The starting design is a 122-residue nanobody (VHH), modelled against a type II toxin-antitoxin system RelE/ParE family toxin from Pseudomonadota.

Target sequence: MTYEPNSNNDENRVYELEFNETALKEFETLNATIAEQFLKKLEEVLLNPHIPKNKLHGANAKNLYKIKLRKVGYRLVYEVRDDKLVVLVITVGRRDTVYDNI

Starting design: AVQLQASGGGFVQPGGSLRLSCAASGFTGIITPMGWFRQAPGKEREFVSYIGWYSGSTYYEDSVKGRFTISRDNSKNTVYLQMNSLRAEDTATYYCAARIISYSSGRMEEYWGQGTQVTVSS

All structures and outcomes here are computed rather than measured, so real binding may differ. Residues are numbered sequentially along each chain, not by an antibody scheme, and every mutation is in the binder.

The binder's CDR2 lies against a target helix: Tyr54 rests on target Glu36, Leu39, Lys40 and Glu43, and binder residues 53 to 55 hydrogen-bond to that last glutamate. In CDR1, Ile30 meets target Phe19, Phe27 and Leu39. CDR3 follows the target strand from Glu16 to Phe19, while the framework touches the target's N-terminal loop.

Does Arg99→Asn reduce how well the binder holds onto the target?

Prediction: No, the hold is about the same. Arg99 hydrogen-bonds to the backbone of target Met1 and leans on target Tyr3, whereas asparagine finds no lasting partner. A few contacts elsewhere also go, so these interactions appear dispensable. The starting design is kept.

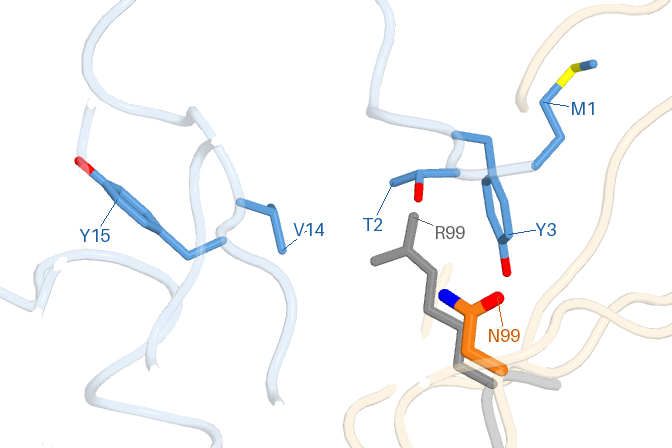
Arg99→Asn near target Met1, Tyr3 and Val14, with the old side chain in gray, the new one in orange and target residues in blue. Each close-up shows one of several predicted models, with close polar atoms joined by dashes; a bond that most other predictions lack is treated as absent in the text.

Tyr54→Ile + Met108→Leu: good idea or bad idea for binding?

Prediction: Bad idea; modelled binding drops. Tyr54 covers the target helix, and Met108 lies against target Glu16 and Leu17. The variant cannot be placed reliably, so its new contacts are unknown. Branched side chains may fit these surfaces poorly, but either mutation could be responsible.

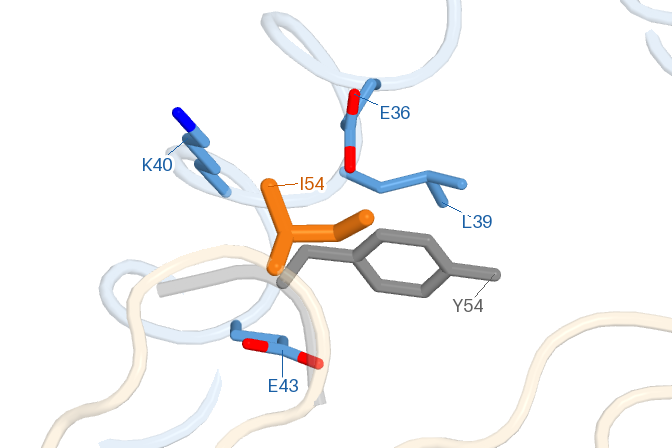
Tyr54→Ile laid onto the earlier design's pose, beside target Glu36, Leu39, Lys40 and Glu43.

Is the Tyr54→Ile + Gly106→Thr variant likely to gain or lose affinity?

Prediction: It is likely to lose affinity. Gly106 makes a backbone-to-backbone hydrogen bond with target Phe19, and threonine restricts the shapes a backbone can take. That or the missing ring at position 54 could matter, though the variant's position is too uncertain to tell.

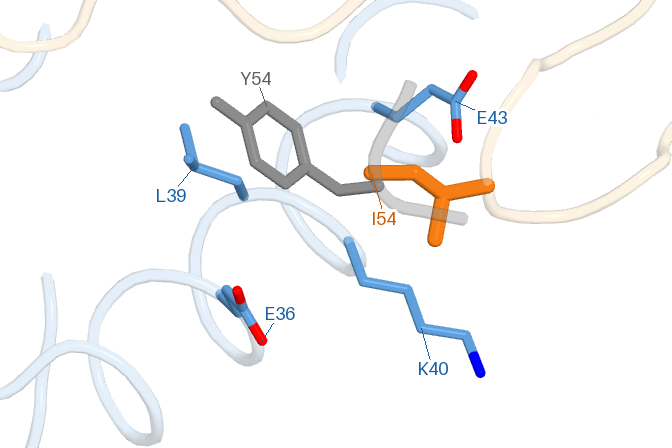
Tyr54→Ile with target Glu36, Leu39, Lys40 and Glu43.

In which direction does Tyr54→Asn + Gly106→Ser push binding?

Prediction: Downward, with no clear binding mode in the model. Small, polar asparagine would cover less of the helix than tyrosine, and serine may disturb the backbone bond to target Phe19. The two effects cannot be separated.

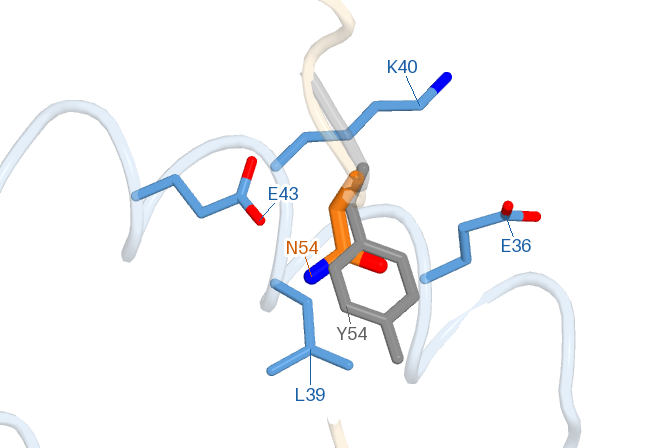
Tyr54→Asn overlaid on the earlier design's pose, near target Glu36, Leu39, Lys40 and Glu43.

Does the Tyr54→Trp + Glu110→Gln variant gain or lose affinity?

Prediction: It gains computed affinity and becomes the best design so far. Trp54 keeps tyrosine's partners on the helix and the backbone hydrogen bond to target Glu43. Position 110 only grazes target Met1 and Tyr3 before and after, and binder Ile30 loses target Phe19.

These contacts do not explain the gain. The larger ring may cover the helix better, or removing a negative charge may help near an acidic surface. Both mutations are carried forward.

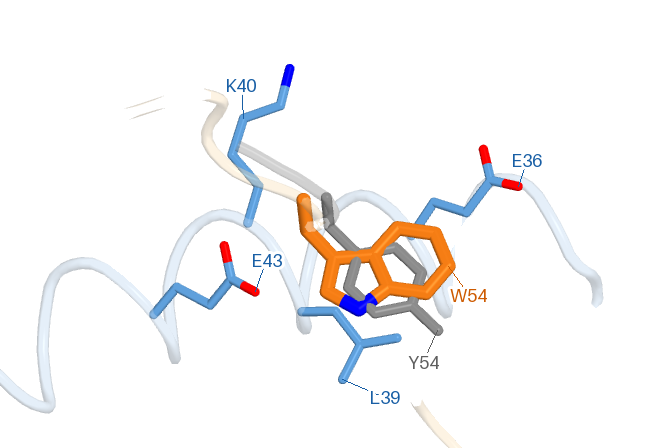
Tyr54→Trp among target Glu36, Leu39, Lys40 and Glu43.

How does Trp54→Asn + Met108→Leu alter the way the binder recognises the target?

Prediction: Modelled recognition worsens sharply. No dependable complex emerges. Losing the broad ring against the helix is a plausible cause, although leucine may also be a poor substitute for methionine beside target Glu16 and Leu17.

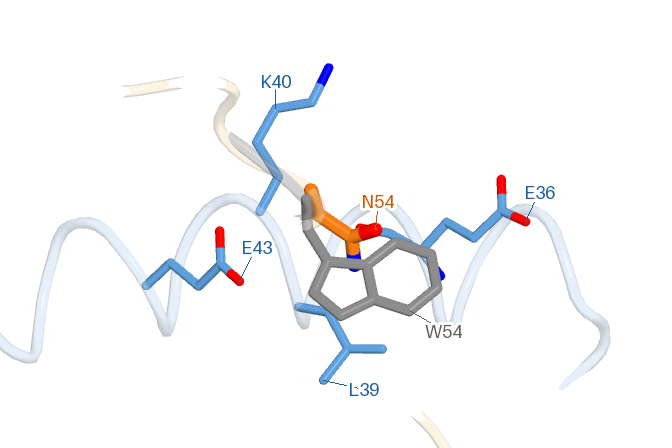
Trp54→Asn placed on the earlier design's pose, with target Glu36, Leu39, Lys40 and Glu43.

Does Met108→Tyr loosen the binder's hold on the target?

Prediction: Yes, the expected hold is reduced. This time position 108 changes alone. Flexible methionine lies along target Glu16 and Leu17, where a rigid ring may be hard to accommodate. The variant's placement is too doubtful to confirm this.

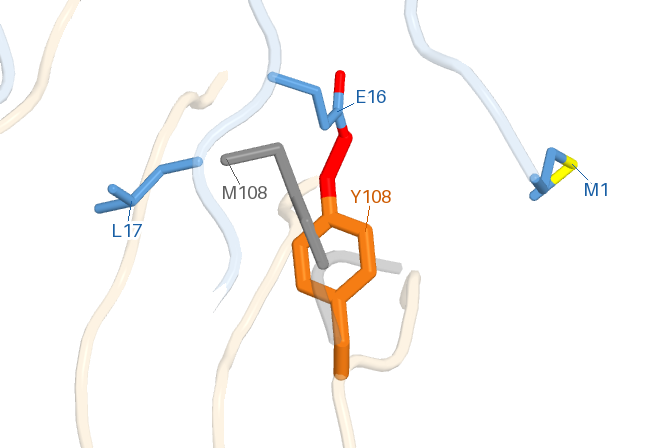
Met108→Tyr beside target Met1, Glu16 and Leu17.

Is Thr32→Leu a good or a bad idea for binding?

Prediction: A good idea; computed affinity rises. Thr32 touches and hydrogen-bonds to target Glu43. Leucine gives up that bond, keeps the touch and also reaches target Leu17. The added hydrophobic contact probably outweighs a bond to a glutamate that CDR2 already engages. Leu32 joins the best design so far.

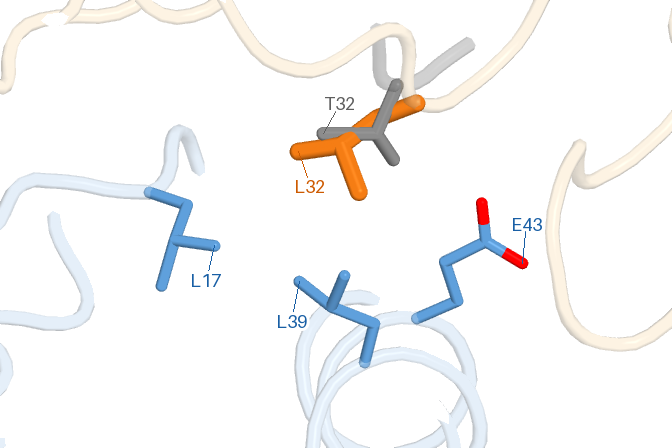
Thr32→Leu with target Leu17, Leu39 and Glu43.

Is Leu32→Phe + Trp54→Pro more likely to raise or lower affinity?

Prediction: It is likely to lower affinity greatly. The model finds no convincing arrangement. Proline has neither tryptophan's broad surface nor a backbone NH to offer target Glu43, and phenylalanine may crowd target Leu17. Either could account for the loss.

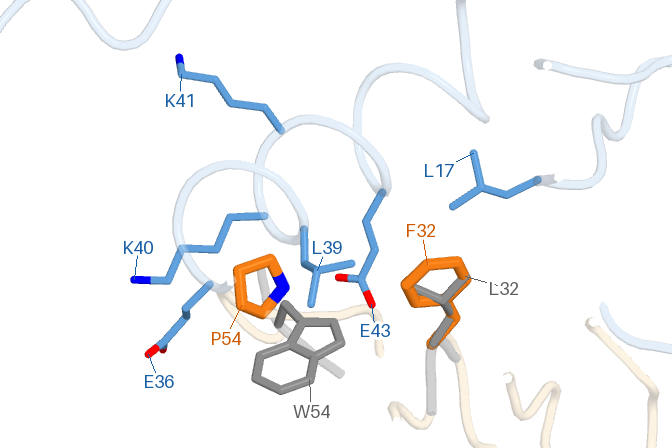
Leu32→Phe + Trp54→Pro laid onto the earlier design's pose, near target Leu17, Leu39, Lys40 and Glu43.

Which way does Trp54→Ile + Arg107→Lys move binding?

Prediction: Steeply downward in the model, which leaves the new contacts unresolved. Arg107 rests against target Glu18, and lysine preserves its charge. Removing the ring from the helix is the more drastic change and the likelier cause, but it is not tested alone.

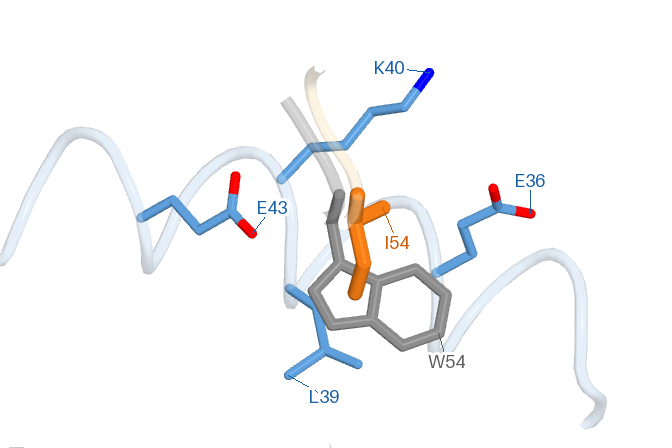
Trp54→Ile beside target Glu36, Leu39, Lys40 and Glu43.

Is affinity gained or lost with Pro33→Gly + Arg99→Lys?

Prediction: Modelled affinity is gained. In the best design so far, Arg99 only brushes target Thr2, Val14 and Glu16. Lys99 instead settles against target Tyr3 and forms a salt bridge with target Glu4. Pro33 skims target Glu43, while glycine makes no stable contact.

Elsewhere, binder Tyr103 picks up target Leu24, and binder Met108 gains a backbone hydrogen bond with target Leu17. The loops may be seating better, though neither mutation can take the credit alone. Both are carried forward.

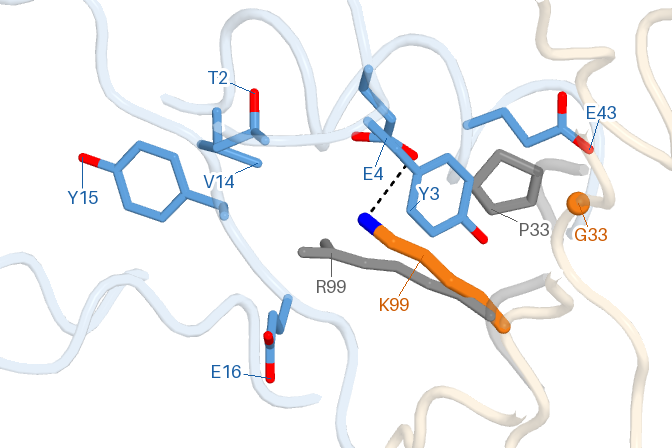
Pro33→Gly + Arg99→Lys with target Tyr3, Glu4, Glu16 and Glu43.

What does Ala98→Val + Ile101→Thr do to recognition of the target?

Prediction: Computed recognition becomes much worse. Ile101 sits against target Leu17 and Phe19. Threonine keeps the phenylalanine contact but trades packing on the leucine for a hydrogen bond to its backbone, probably a poor exchange on a hydrophobic patch. Position 98 has no persistent target contact in either form, but valine could disturb the binder internally.

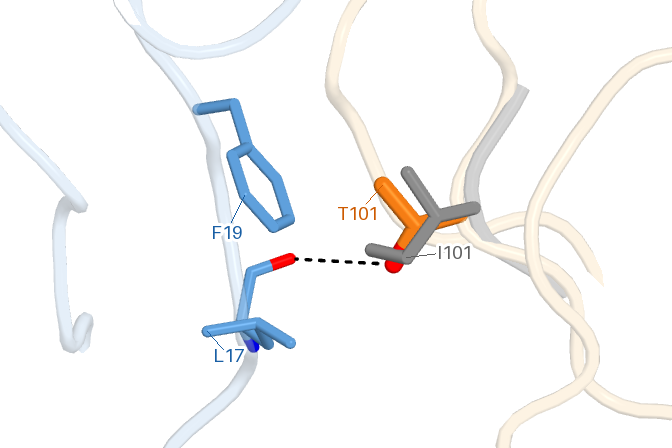
Ile101→Thr beside target Leu17 and Phe19.

Does Lys99→Ser + Ile101→Val weaken the binder's hold?

Prediction: No, the expected hold is essentially unaffected. Valine preserves the hydrophobic contacts with target Leu17 and Phe19. Serine loses target Tyr3 and the salt bridge to target Glu4, which suggests that the bridge is not essential. Neither mutation is kept.

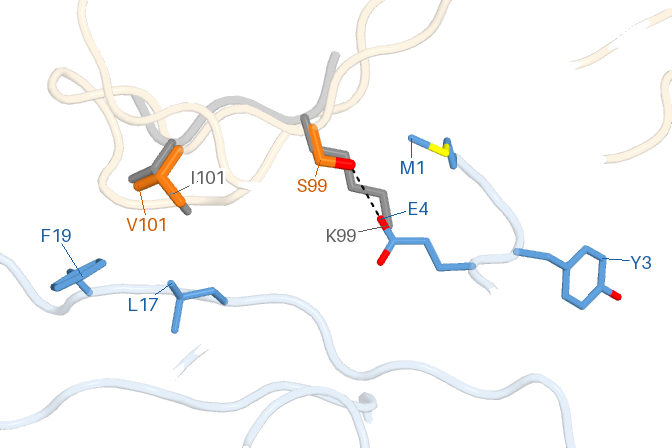
Lys99→Ser + Ile101→Val with target Tyr3, Glu4, Leu17 and Phe19.

Leu32→Ile + Trp54→Ile: good or bad for binding?

Prediction: Bad; modelled binding drops a long way. Leu32 reaches target Leu17 and Trp54 spans the helix, but their replacements cannot be located with confidence. Both sites stay hydrophobic, so size and shape seem to matter at one or both.

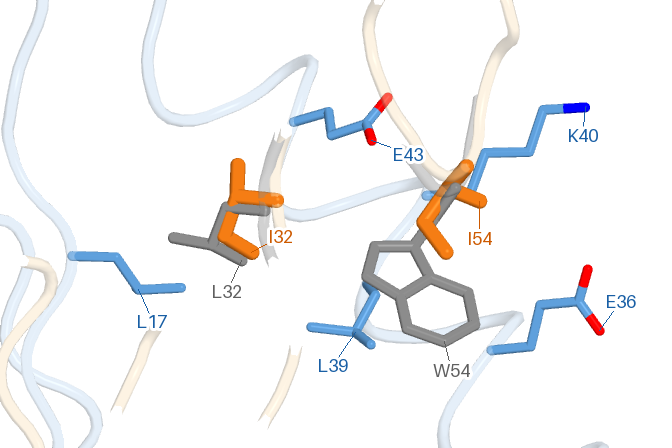
Leu32→Ile + Trp54→Ile near target Leu17, Glu36, Leu39, Lys40 and Glu43.

Should the Gly33→Ala + Tyr59→Phe variant be expected to gain or lose affinity?

Prediction: Likely neither; affinity probably holds. Position 33 still has no regular partner. Tyr59 lies against target Pro5, whereas phenylalanine just grazes target Asn6. Binder Phe47 takes up the proline contact, which may compensate. The best design so far is unchanged.

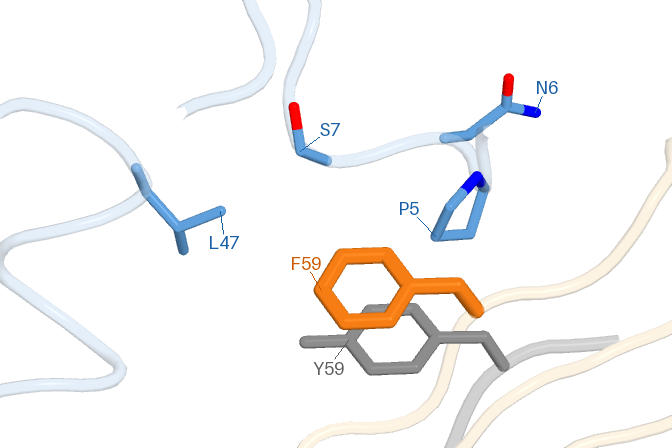
Tyr59→Phe with target Pro5, Asn6, Ser7 and Leu47.

In which direction does Trp54→Ser + Gln110→Glu shift binding?

Prediction: Far downward in the model. Serine retains target Leu39, Lys40 and the backbone bond to Glu43, but no longer packs against target Glu36 or Glu43. Position 110 slips off target Tyr3 and only skims target Met1 and Thr2. Reduced helix coverage, the lost tyrosine contact and the restored negative charge could all contribute.

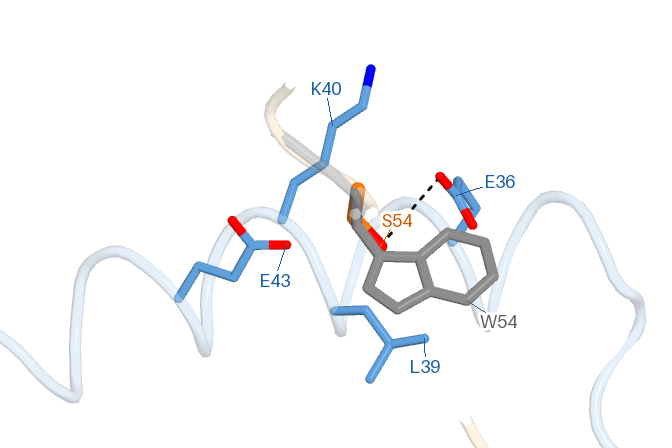
Trp54→Ser among target Glu36, Leu39, Lys40 and Glu43.

Does the Arg107→Ile + Gln110→Arg variant gain or lose affinity?

Prediction: It loses computed affinity. Isoleucine still touches target Glu18 but offers no complementary charge. Arg110 forms a salt bridge with target Glu16, while both it and binder Phe47 lose target Tyr3. The new bridge apparently does not repay what is given up.

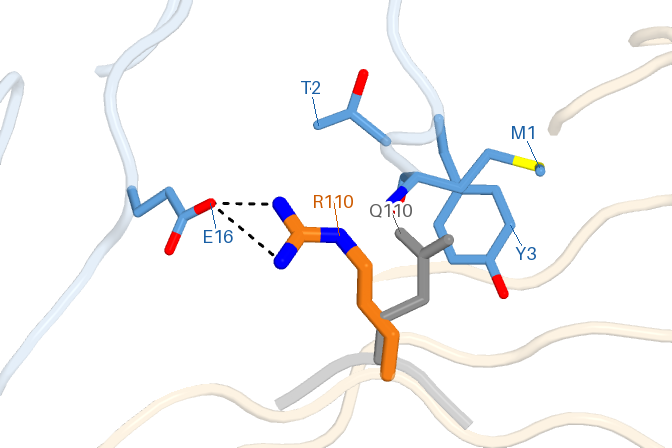
Gln110→Arg near target Met1, Thr2, Tyr3 and Glu16.

How does Gly106→Glu change recognition of the target?

Prediction: Modelled recognition worsens greatly, and no trustworthy pose remains. Glycine's backbone bond to target Phe19 may depend on a conformation or close approach that side chains hinder, which would also fit the threonine and serine variants. Repulsion from target Glu21 might add to the cost.

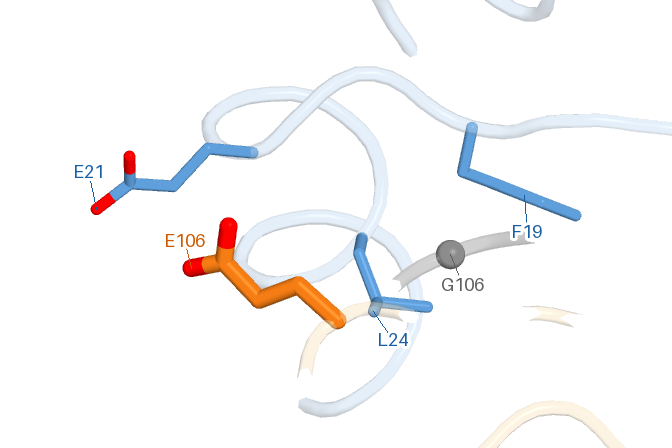
Gly106→Glu beside target Phe19, Glu21 and Leu24.

The best design overall carries Thr32→Leu + Pro33→Gly + Tyr54→Trp + Arg99→Lys + Glu110→Gln. It is predicted to bind far better than the starting design, and its interface is modelled with confidence.

Final design: AVQLQASGGGFVQPGGSLRLSCAASGFTGIILGMGWFRQAPGKEREFVSYIGWWSGSTYYEDSVKGRFTISRDNSKNTVYLQMNSLRAEDTATYYCAAKIISYSSGRMEQYWGQGTQVTVSS

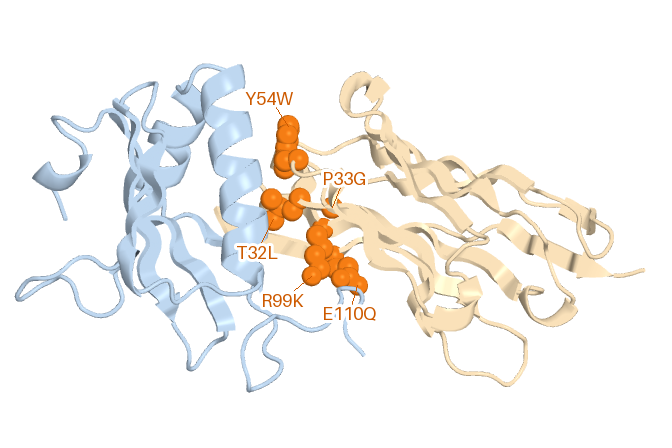
The final complex, with the target in pale blue, the binder in pale orange and the side chains that differ from the start as orange spheres.

Against this target, the predictions favor a large aromatic residue at binder position 54, with CDR2 hydrogen bonds to target Glu43. Every variant lacking that aromatic ring fares worse, although each carries a second mutation. They also favor aliphatic side chains on the target's hydrophobic patch: leucine at binder position 32 against target Leu17, the only improvement traced to a single mutation, and isoleucine or valine at 101 against target Leu17 and Phe19.

Along the target strand, the predictions favor binder Gly106 and flexible Met108, both bonded backbone to backbone with the target. Binder positions 33, 59 and 99 appear more tolerant, while Arg107 and Gln110 belong to the favored combination. Avoid replacing Gly106 or putting tyrosine at 108, and be wary of a polar residue at 101 or a salt bridge gained at the expense of existing packing.